The target was a putative two-component response regulator receiver (a CheY-like protein) from Bradyrhizobium.

Target sequence: MAGPMRANDRARILIVEDDPLIGFDLAVELEHAGFAVVGVAPSVAKALTLFEQHGCDLAILDVNLGRETSAPIASMLAAAHVPFIGVTGYLVDQCPPEFSAVPLLSKPFQTTRLVAELRRQLSTQS

Starting minibinder sequence: MSIEEREEAIVDQAEKLGAMADFIARTIKNGVFDSLEQLIQYAEYFEKKAKELKEMIEELKRMKQ

Modelled complex:
Amino acid sequence: MAGPMRANDRARILIVEDDPLIGFDLAVELEHAGFAVVGVAPSVAKALTLFEQHGCDLAILDVNLGRETSAPIASMLAAAHVPFIGVTGYLVDQCPPEFSAVPLLSKPFQTTRLVAELRRQLSTQS
Amino acid sequence: MSIEEREEAIVDQAEKLGAMADFIARTIKNGVFDSLEQLIQYAEYFEKKAKELKEMIEELKRMKQ
């Protein structure tokens, strides 16, 4: 039996990015590529709130959110068994250990590469 | 850029504008925005991208004259 597509037909993505226009532009690119963006969270606190209220199938975390890193949301997602992808402007060895076992994309990255990685992560989840 | 490539870019931009409108609407419906200022920034970005679409079509028109 073909299992039901989930109630939404599109994978639900949470974006954690402190620059609102960078986050919006990314959200629009992902919407265009067939994903449903739950929201763009500028901080760990907002990301935790959005995840608690709405959930997601996968998250994209900018490692550095200005005055904090996204490491606490990465820890929470790992504990919840929700996959995530990190994006960073730093060298890989400077990222918090919460990102050691997940895909990391260096900025600047091509949107097509991000979309391919999202699809790869989602296909291995089921 | 060829005429075909320019037409493809125009379609792509128009489709992204549709995605922007959908995202803004869902953000408001679901209450997942951070502030009204954030929503204004989204609307201003939409306006900028719509102006770019118009310019892309005007350029295609000039190439076909």

All structures and binding effects described here were computed, not measured.

## Round 1: Lys16→Leu and Met20→Ile

The Lys16→Leu and Met20→Ile substitutions were together predicted to reduce affinity for the target. In the binder's first helix, Lys16 had formed a salt bridge with target Glu29 and rested against target His32, while Met20 had covered target Phe24 and Val28. The variant could not be placed reliably on the target. Losing the charge pair was a plausible cause, although the branched isoleucine may also have fitted poorly. The starting design remained the baseline.

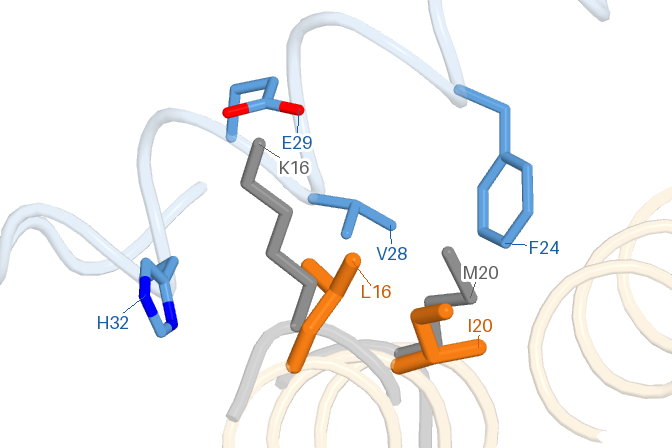
Lys16→Leu and Met20→Ile, with old side chains gray, new ones orange, and target Phe24, Val28, Glu29 and His32 blue. These views use one predicted model apiece and draw its polar contacts as dashes; the text counts only contacts that most of the models share.

## Round 2: Asp34→Trp and Tyr45→Asn

With Asp34→Trp and Tyr45→Asn in place, the binder was predicted to bind far more loosely. Its loop residue Asp34 had only grazed target Pro42 and Lys46, whereas Tyr45, in its second helix, had lain against target Phe24 and hydrogen-bonded to target Asp25. No dependable binding arrangement emerged. A bulky tryptophan may have crowded the loop as the tyrosine's contacts were lost. Neither substitution was kept.

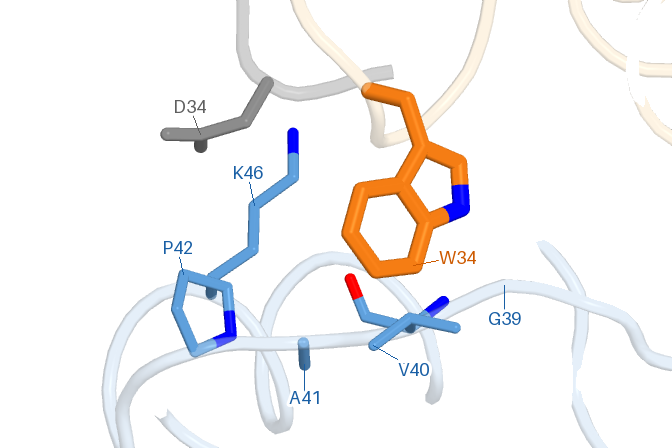
Asp34→Trp laid onto the earlier design's pose, near target Val40, Pro42 and Lys46.

## Round 3: Glu15→Gln

Once Glu15→Gln was made, the binder was expected to grip the target about as tightly as the baseline did. At this first-helix position, both side chains leaned on target His32. They are similar in size, but glutamine is uncharged, so the contact apparently did not depend on charge. The baseline kept Glu15.

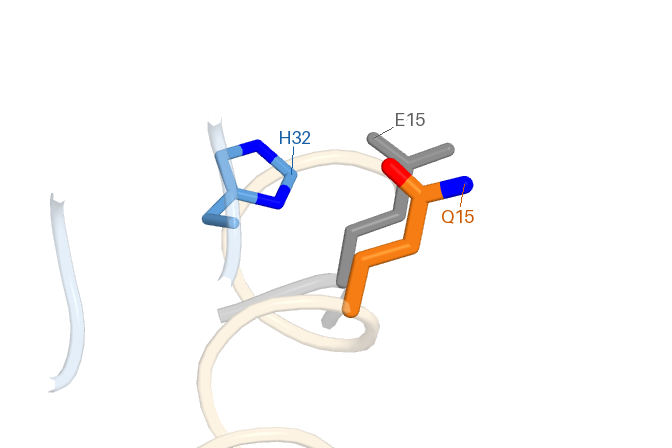
Glu15→Gln beside target His32.

## Round 4: Phe33→Val and Tyr45→Arg

The Phe33→Val and Tyr45→Arg substitutions were jointly neutral for predicted affinity. In the binder's loop, Val33 brushed target Lys46 as lightly as the phenylalanine had. Binder Arg45 still met target Phe24 and replaced the tyrosine's hydrogen bond to target Asp25 with a salt bridge. Arginine's hydrocarbon stem and positive tip seemed a workable match for a ring beside an acid. The baseline was unchanged.

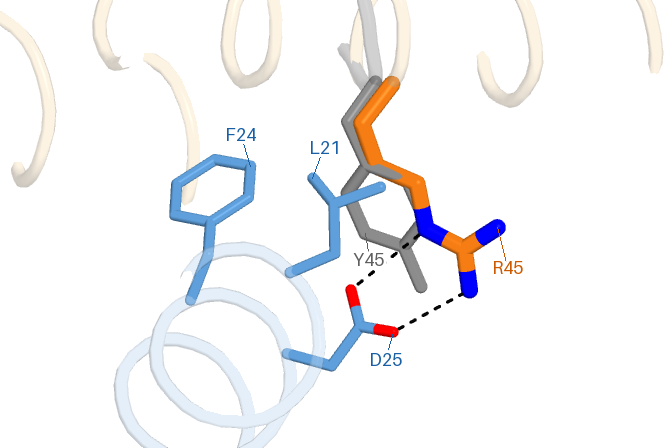
Tyr45→Arg with target Leu21, Phe24 and Asp25.

## Round 5: Tyr45→Asn

Carrying Tyr45→Asn alone, the binder was computed to bind more loosely. The tyrosine's contacts with target Phe24 and Asp25 gave way to an uncertain placement. Asparagine may have put a polar amide near hydrophobic surface without reaching the acid. The predicted loss was smaller than in round 2, suggesting that the tryptophan had added harm there. Tyr45 stayed in the baseline.

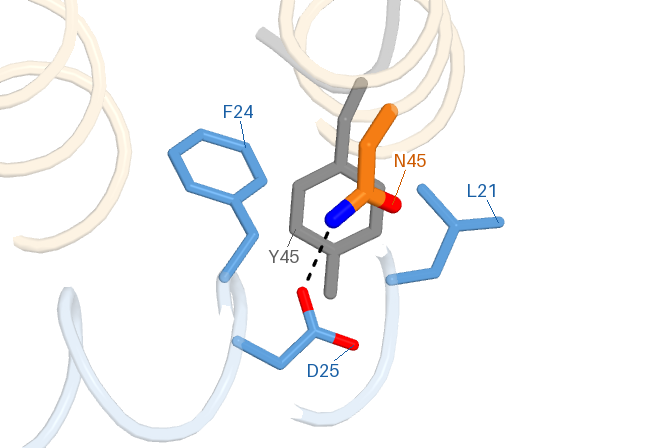
Tyr45→Asn with target Leu21, Phe24 and Asp25.

## Round 6: Tyr42→Val

After Tyr42→Val, the binder's predicted grip was looser than the baseline's. Tyr42, in its second helix, had set its ring against target Phe24, and the variant had no well-defined position on the target. A short, branched valine probably could not supply the same reach or flat surface. The substitution was dropped.

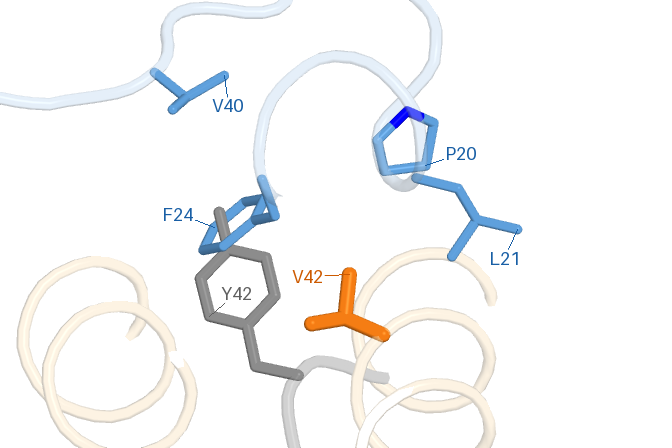
Tyr42→Val among target Pro20, Leu21, Phe24 and Val40.

## Round 7: Phe23→Lys and Tyr42→Trp

The Phe23→Lys and Tyr42→Trp substitutions were predicted to reduce affinity sharply. Phe23, in the binder's first helix, had nestled among target Phe24, Ala27 and Val37. The variant's modelled complex was too uncertain to show new contacts. Burying a charge in that hydrophobic patch would probably be costly, but the larger ring at binder position 42 could also have interfered. Both were discarded.

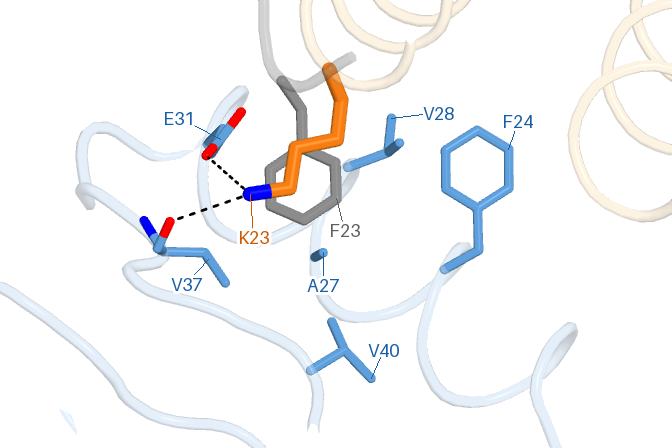
Phe23→Lys with target Phe24, Ala27, Glu31 and Val37.

## Round 8: Asp12→Pro and Asp34→Asn

With Asp12→Pro and Asp34→Asn installed, the binder was predicted to bind much as before. Its first-helix Asp12 had hydrogen-bonded to target His32, whereas proline made no lasting contact. In its loop, Asn34 settled against target Pro42 and hydrogen-bonded to the backbone of target Val40.

Elsewhere, binder Lys16 left target His32 and switched its salt bridge from target Glu29 to Asp25, while binder Tyr45 reached target Leu21. Gains and losses may have cancelled, and the baseline stood.

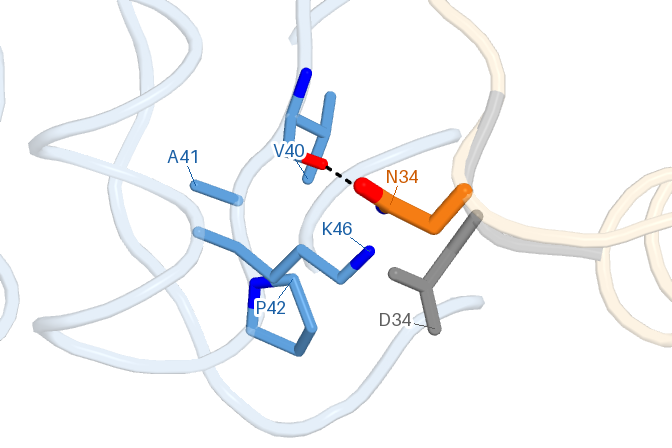
Asp34→Asn near target Val40, Pro42 and Lys46.

## Round 9: Asp34→Glu and Tyr45→His

Once Asp34→Glu and Tyr45→His were made, the computed grip roughly matched the baseline's. The binder's longer Glu34 made fuller contact with target Pro42. Its His45 preserved the hydrogen bond to target Asp25 and touched target Leu21 as well as Phe24, so one polar ring seemed able to stand in for another. Binder Glu15, however, lost touch with target His32. Neither substitution was carried forward.

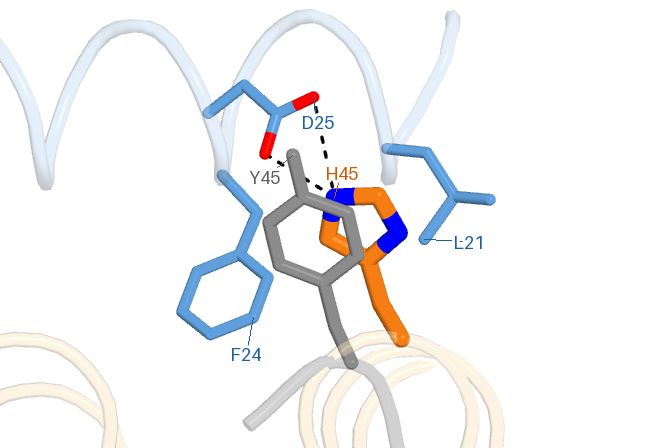
Tyr45→His with target Leu21, Phe24 and Asp25.

## Round 10: Phe23→Tyr and Ile24→Ser

The Phe23→Tyr and Ile24→Ser substitutions left predicted affinity about the same. In the binder's first helix, Tyr23 retained the ring's contacts with target Phe24, Ala27 and Val37 and extended to target Glu31. Binder Ser24 only skimmed target Phe24, against which the isoleucine had rested. Either that contact mattered little or the tyrosine compensated for it. The baseline did not change.

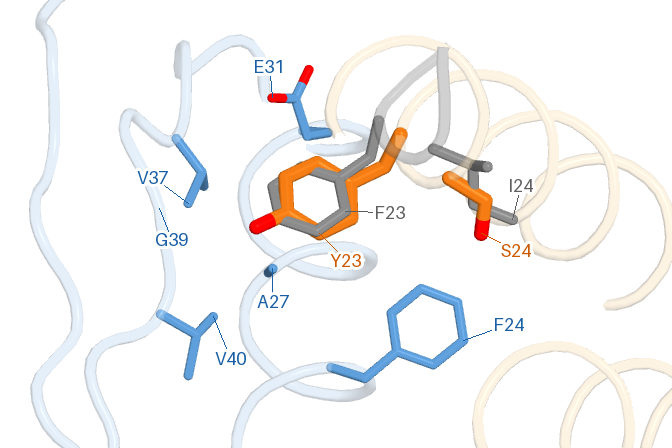
Phe23→Tyr and Ile24→Ser with target Phe24, Ala27, Glu31 and Val37.

## Round 11: Val32→Thr and Tyr42→Phe

With Val32→Thr and Tyr42→Phe in place, the binder was predicted to bind more tightly. Its loop residue Thr32 kept valine's contacts with target Leu50 and His54, and also met target Val38, hydrogen-bonding to its backbone. Threonine offers a hydroxyl within a valine-like shape, which plausibly suited this site. Binder Phe42 lay against target Phe24 as the tyrosine had.

Nearby, target Lys46 gained a hydrogen bond to the backbone of binder Phe33 and closer contact with binder Asp34. Binder Gln38 hydrogen-bonded to the backbone of target Val40, although binder Asp12 lost its bond to target His32. A better-seated loop could explain the result, but neither substitution was tested alone. Both entered the baseline.

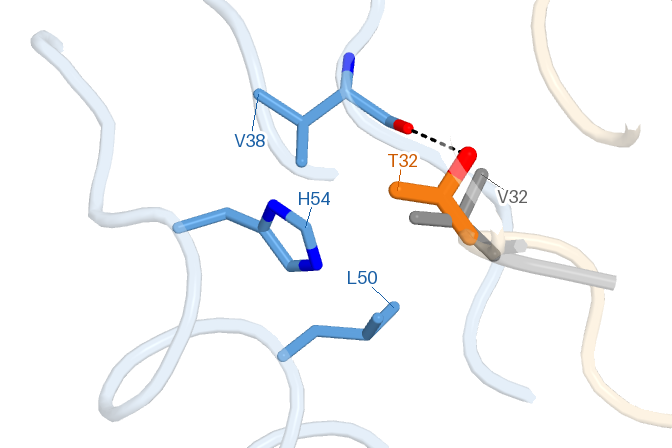
Val32→Thr with target Val38, Leu50 and His54.

## Round 12: Arg26→Gln and Phe33→Asp

Once Arg26→Gln and Phe33→Asp were made, the binder was expected to grip far more loosely than the new baseline did. Its first-helix Arg26 had formed a salt bridge with target Glu31, despite sitting near the positive target Arg10, and its Phe33 backbone had bonded to target Lys46. The variant found no convincing placement. Losing the salt bridge may have outweighed any relief from repulsion, or aspartate may have unsettled the loop. The pair was rejected.

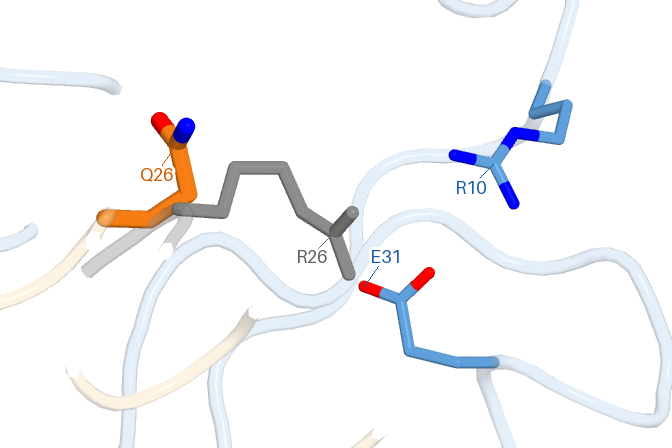
Arg26→Gln with target Arg10 and Glu31.

## Round 13: Met20→Ala and Gln41→Ala

The Met20→Ala and Gln41→Ala substitutions enhanced predicted affinity. Though smaller, binder Ala20 still touched target Phe24 and Val28, and Ala41, in the second helix, kept glutamine's contact with target Pro20. Binder Asp12 regained its hydrogen bond to target His32, and binder Lys16 settled against target Glu29. Alanine favors helices and may have let the surfaces fit more snugly, though the separate contributions were unknown. Both joined the baseline.

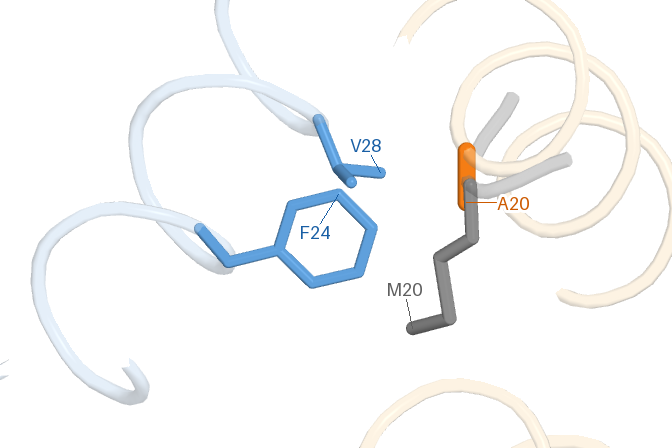
Met20→Ala beside target Phe24 and Val28.

## Round 14: Ala19→Leu

Carrying Ala19→Leu, the binder was computed to bind about as before. In the baseline, this first-helix alanine had only glancing contact with target Val28, Glu31 and His32. Leucine engaged the latter two more fully, but binder Glu15 lost contact with target His32, as did binder Ala20 with target Val28. The added bulk seemed merely to trade contacts, and Ala19 was retained.

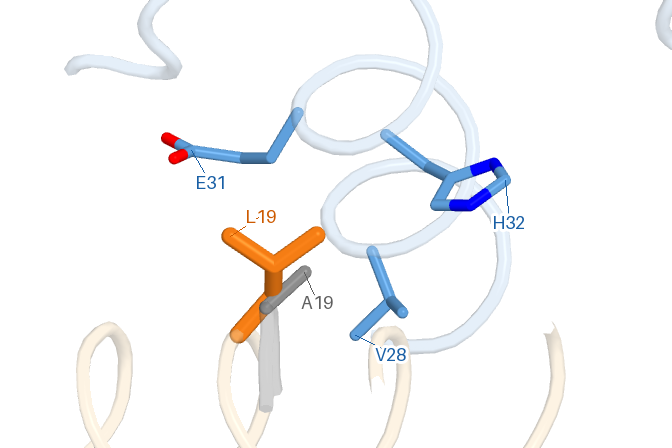
Ala19→Leu with target Val28, Glu31 and His32.

## Round 15: Lys16→Asn and Ala41→Ser

After Lys16→Asn and Ala41→Ser, the predicted grip was much looser than the baseline's. Binder Asn16 still touched target Val28 and formed a hydrogen bond to target His32, but the salt bridge to target Glu29 disappeared, as did the bond from binder Asp12 to that histidine. Binder Ser41 kept the contact with target Pro20. As in round 1, losing the lysine was a likely cause, though again it was not isolated. Neither substitution was kept.

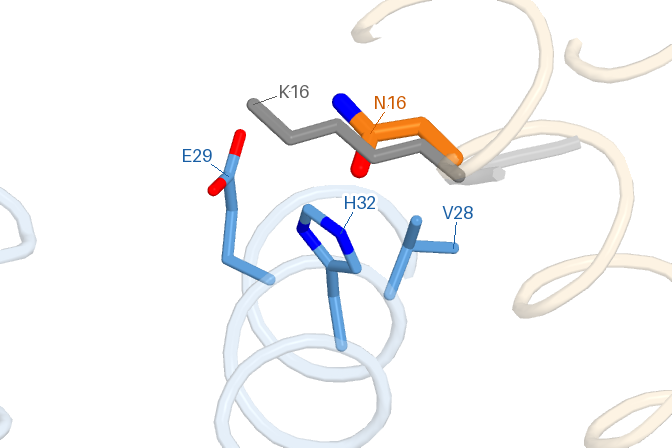
Lys16→Asn with target Val28, Glu29 and His32.

## Round 16: Tyr45→Gly

The Tyr45→Gly substitution was predicted to enhance affinity. The binder's tyrosine had lain across target Leu21, Phe24 and Asp25, hydrogen-bonding to the acid, whereas glycine scarcely reached the first two. Instead, binder Lys49 formed a salt bridge with target Asp25 and contacted target Val28.

Removing the ring apparently made room for this lysine, about a helical turn away. Asparagine, tested on an earlier baseline, may have given up the ring's contacts without clearing that space. Gly45 was carried forward.

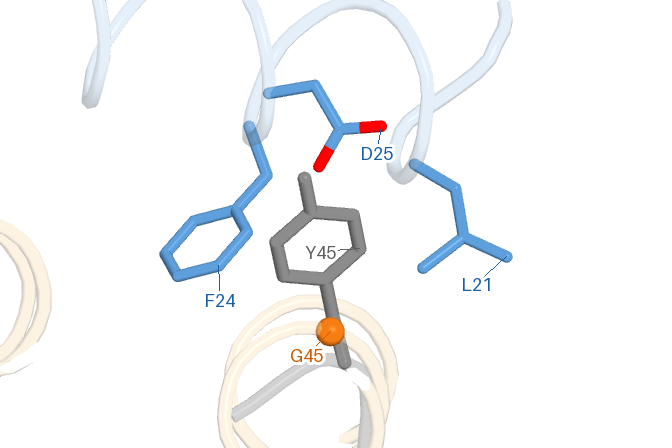
Tyr45→Gly with target Leu21, Phe24 and Asp25.

## The resulting design

The best design combined Met20→Ala, Val32→Thr, Gln41→Ala, Tyr42→Phe and Tyr45→Gly, and was predicted to bind far better than the starting design.

Final sequence: MSIEEREEAIVDQAEKLGAAADFIARTIKNGTFDSLEQLIAFAEGFEKKAKELKEMIEELKRMKQ

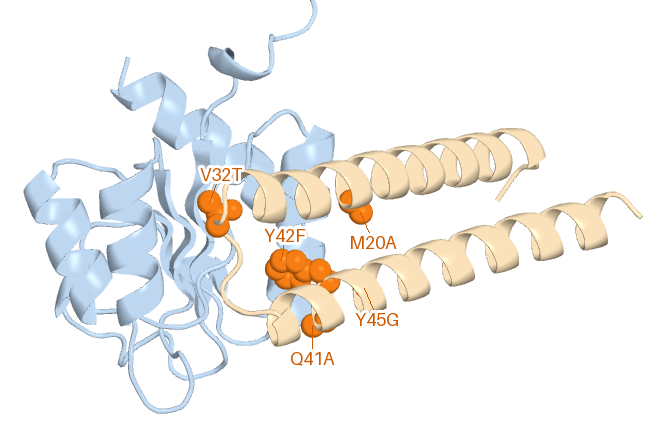
The final complex, with the target pale blue, the binder pale orange and the side chains that differ from the start as orange spheres.

## What the target wants from a binder

The predictions favored hydrophobic cover for target Phe24, with aromatic rings at binder positions 23 and 42. Around it, they favored long, positive side chains facing the target's acids: binder Lys16 with target Glu29, binder Arg26 with target Glu31, and binder Lys49 with target Asp25. Binder Thr32 and Gln38 supplied polar groups for hydrogen bonds to the target's backbone. Small residues were favored elsewhere in the binder, namely alanines at 20 and 41, tested together, and glycine at 45.

The predictions argued against valine at binder position 42 and asparagine at 45. With less certainty, because those substitutions came in pairs, they also disfavored lysine at 23, aspartate at 33, tryptophan at 34, and removing the positive charge at 16 or 26.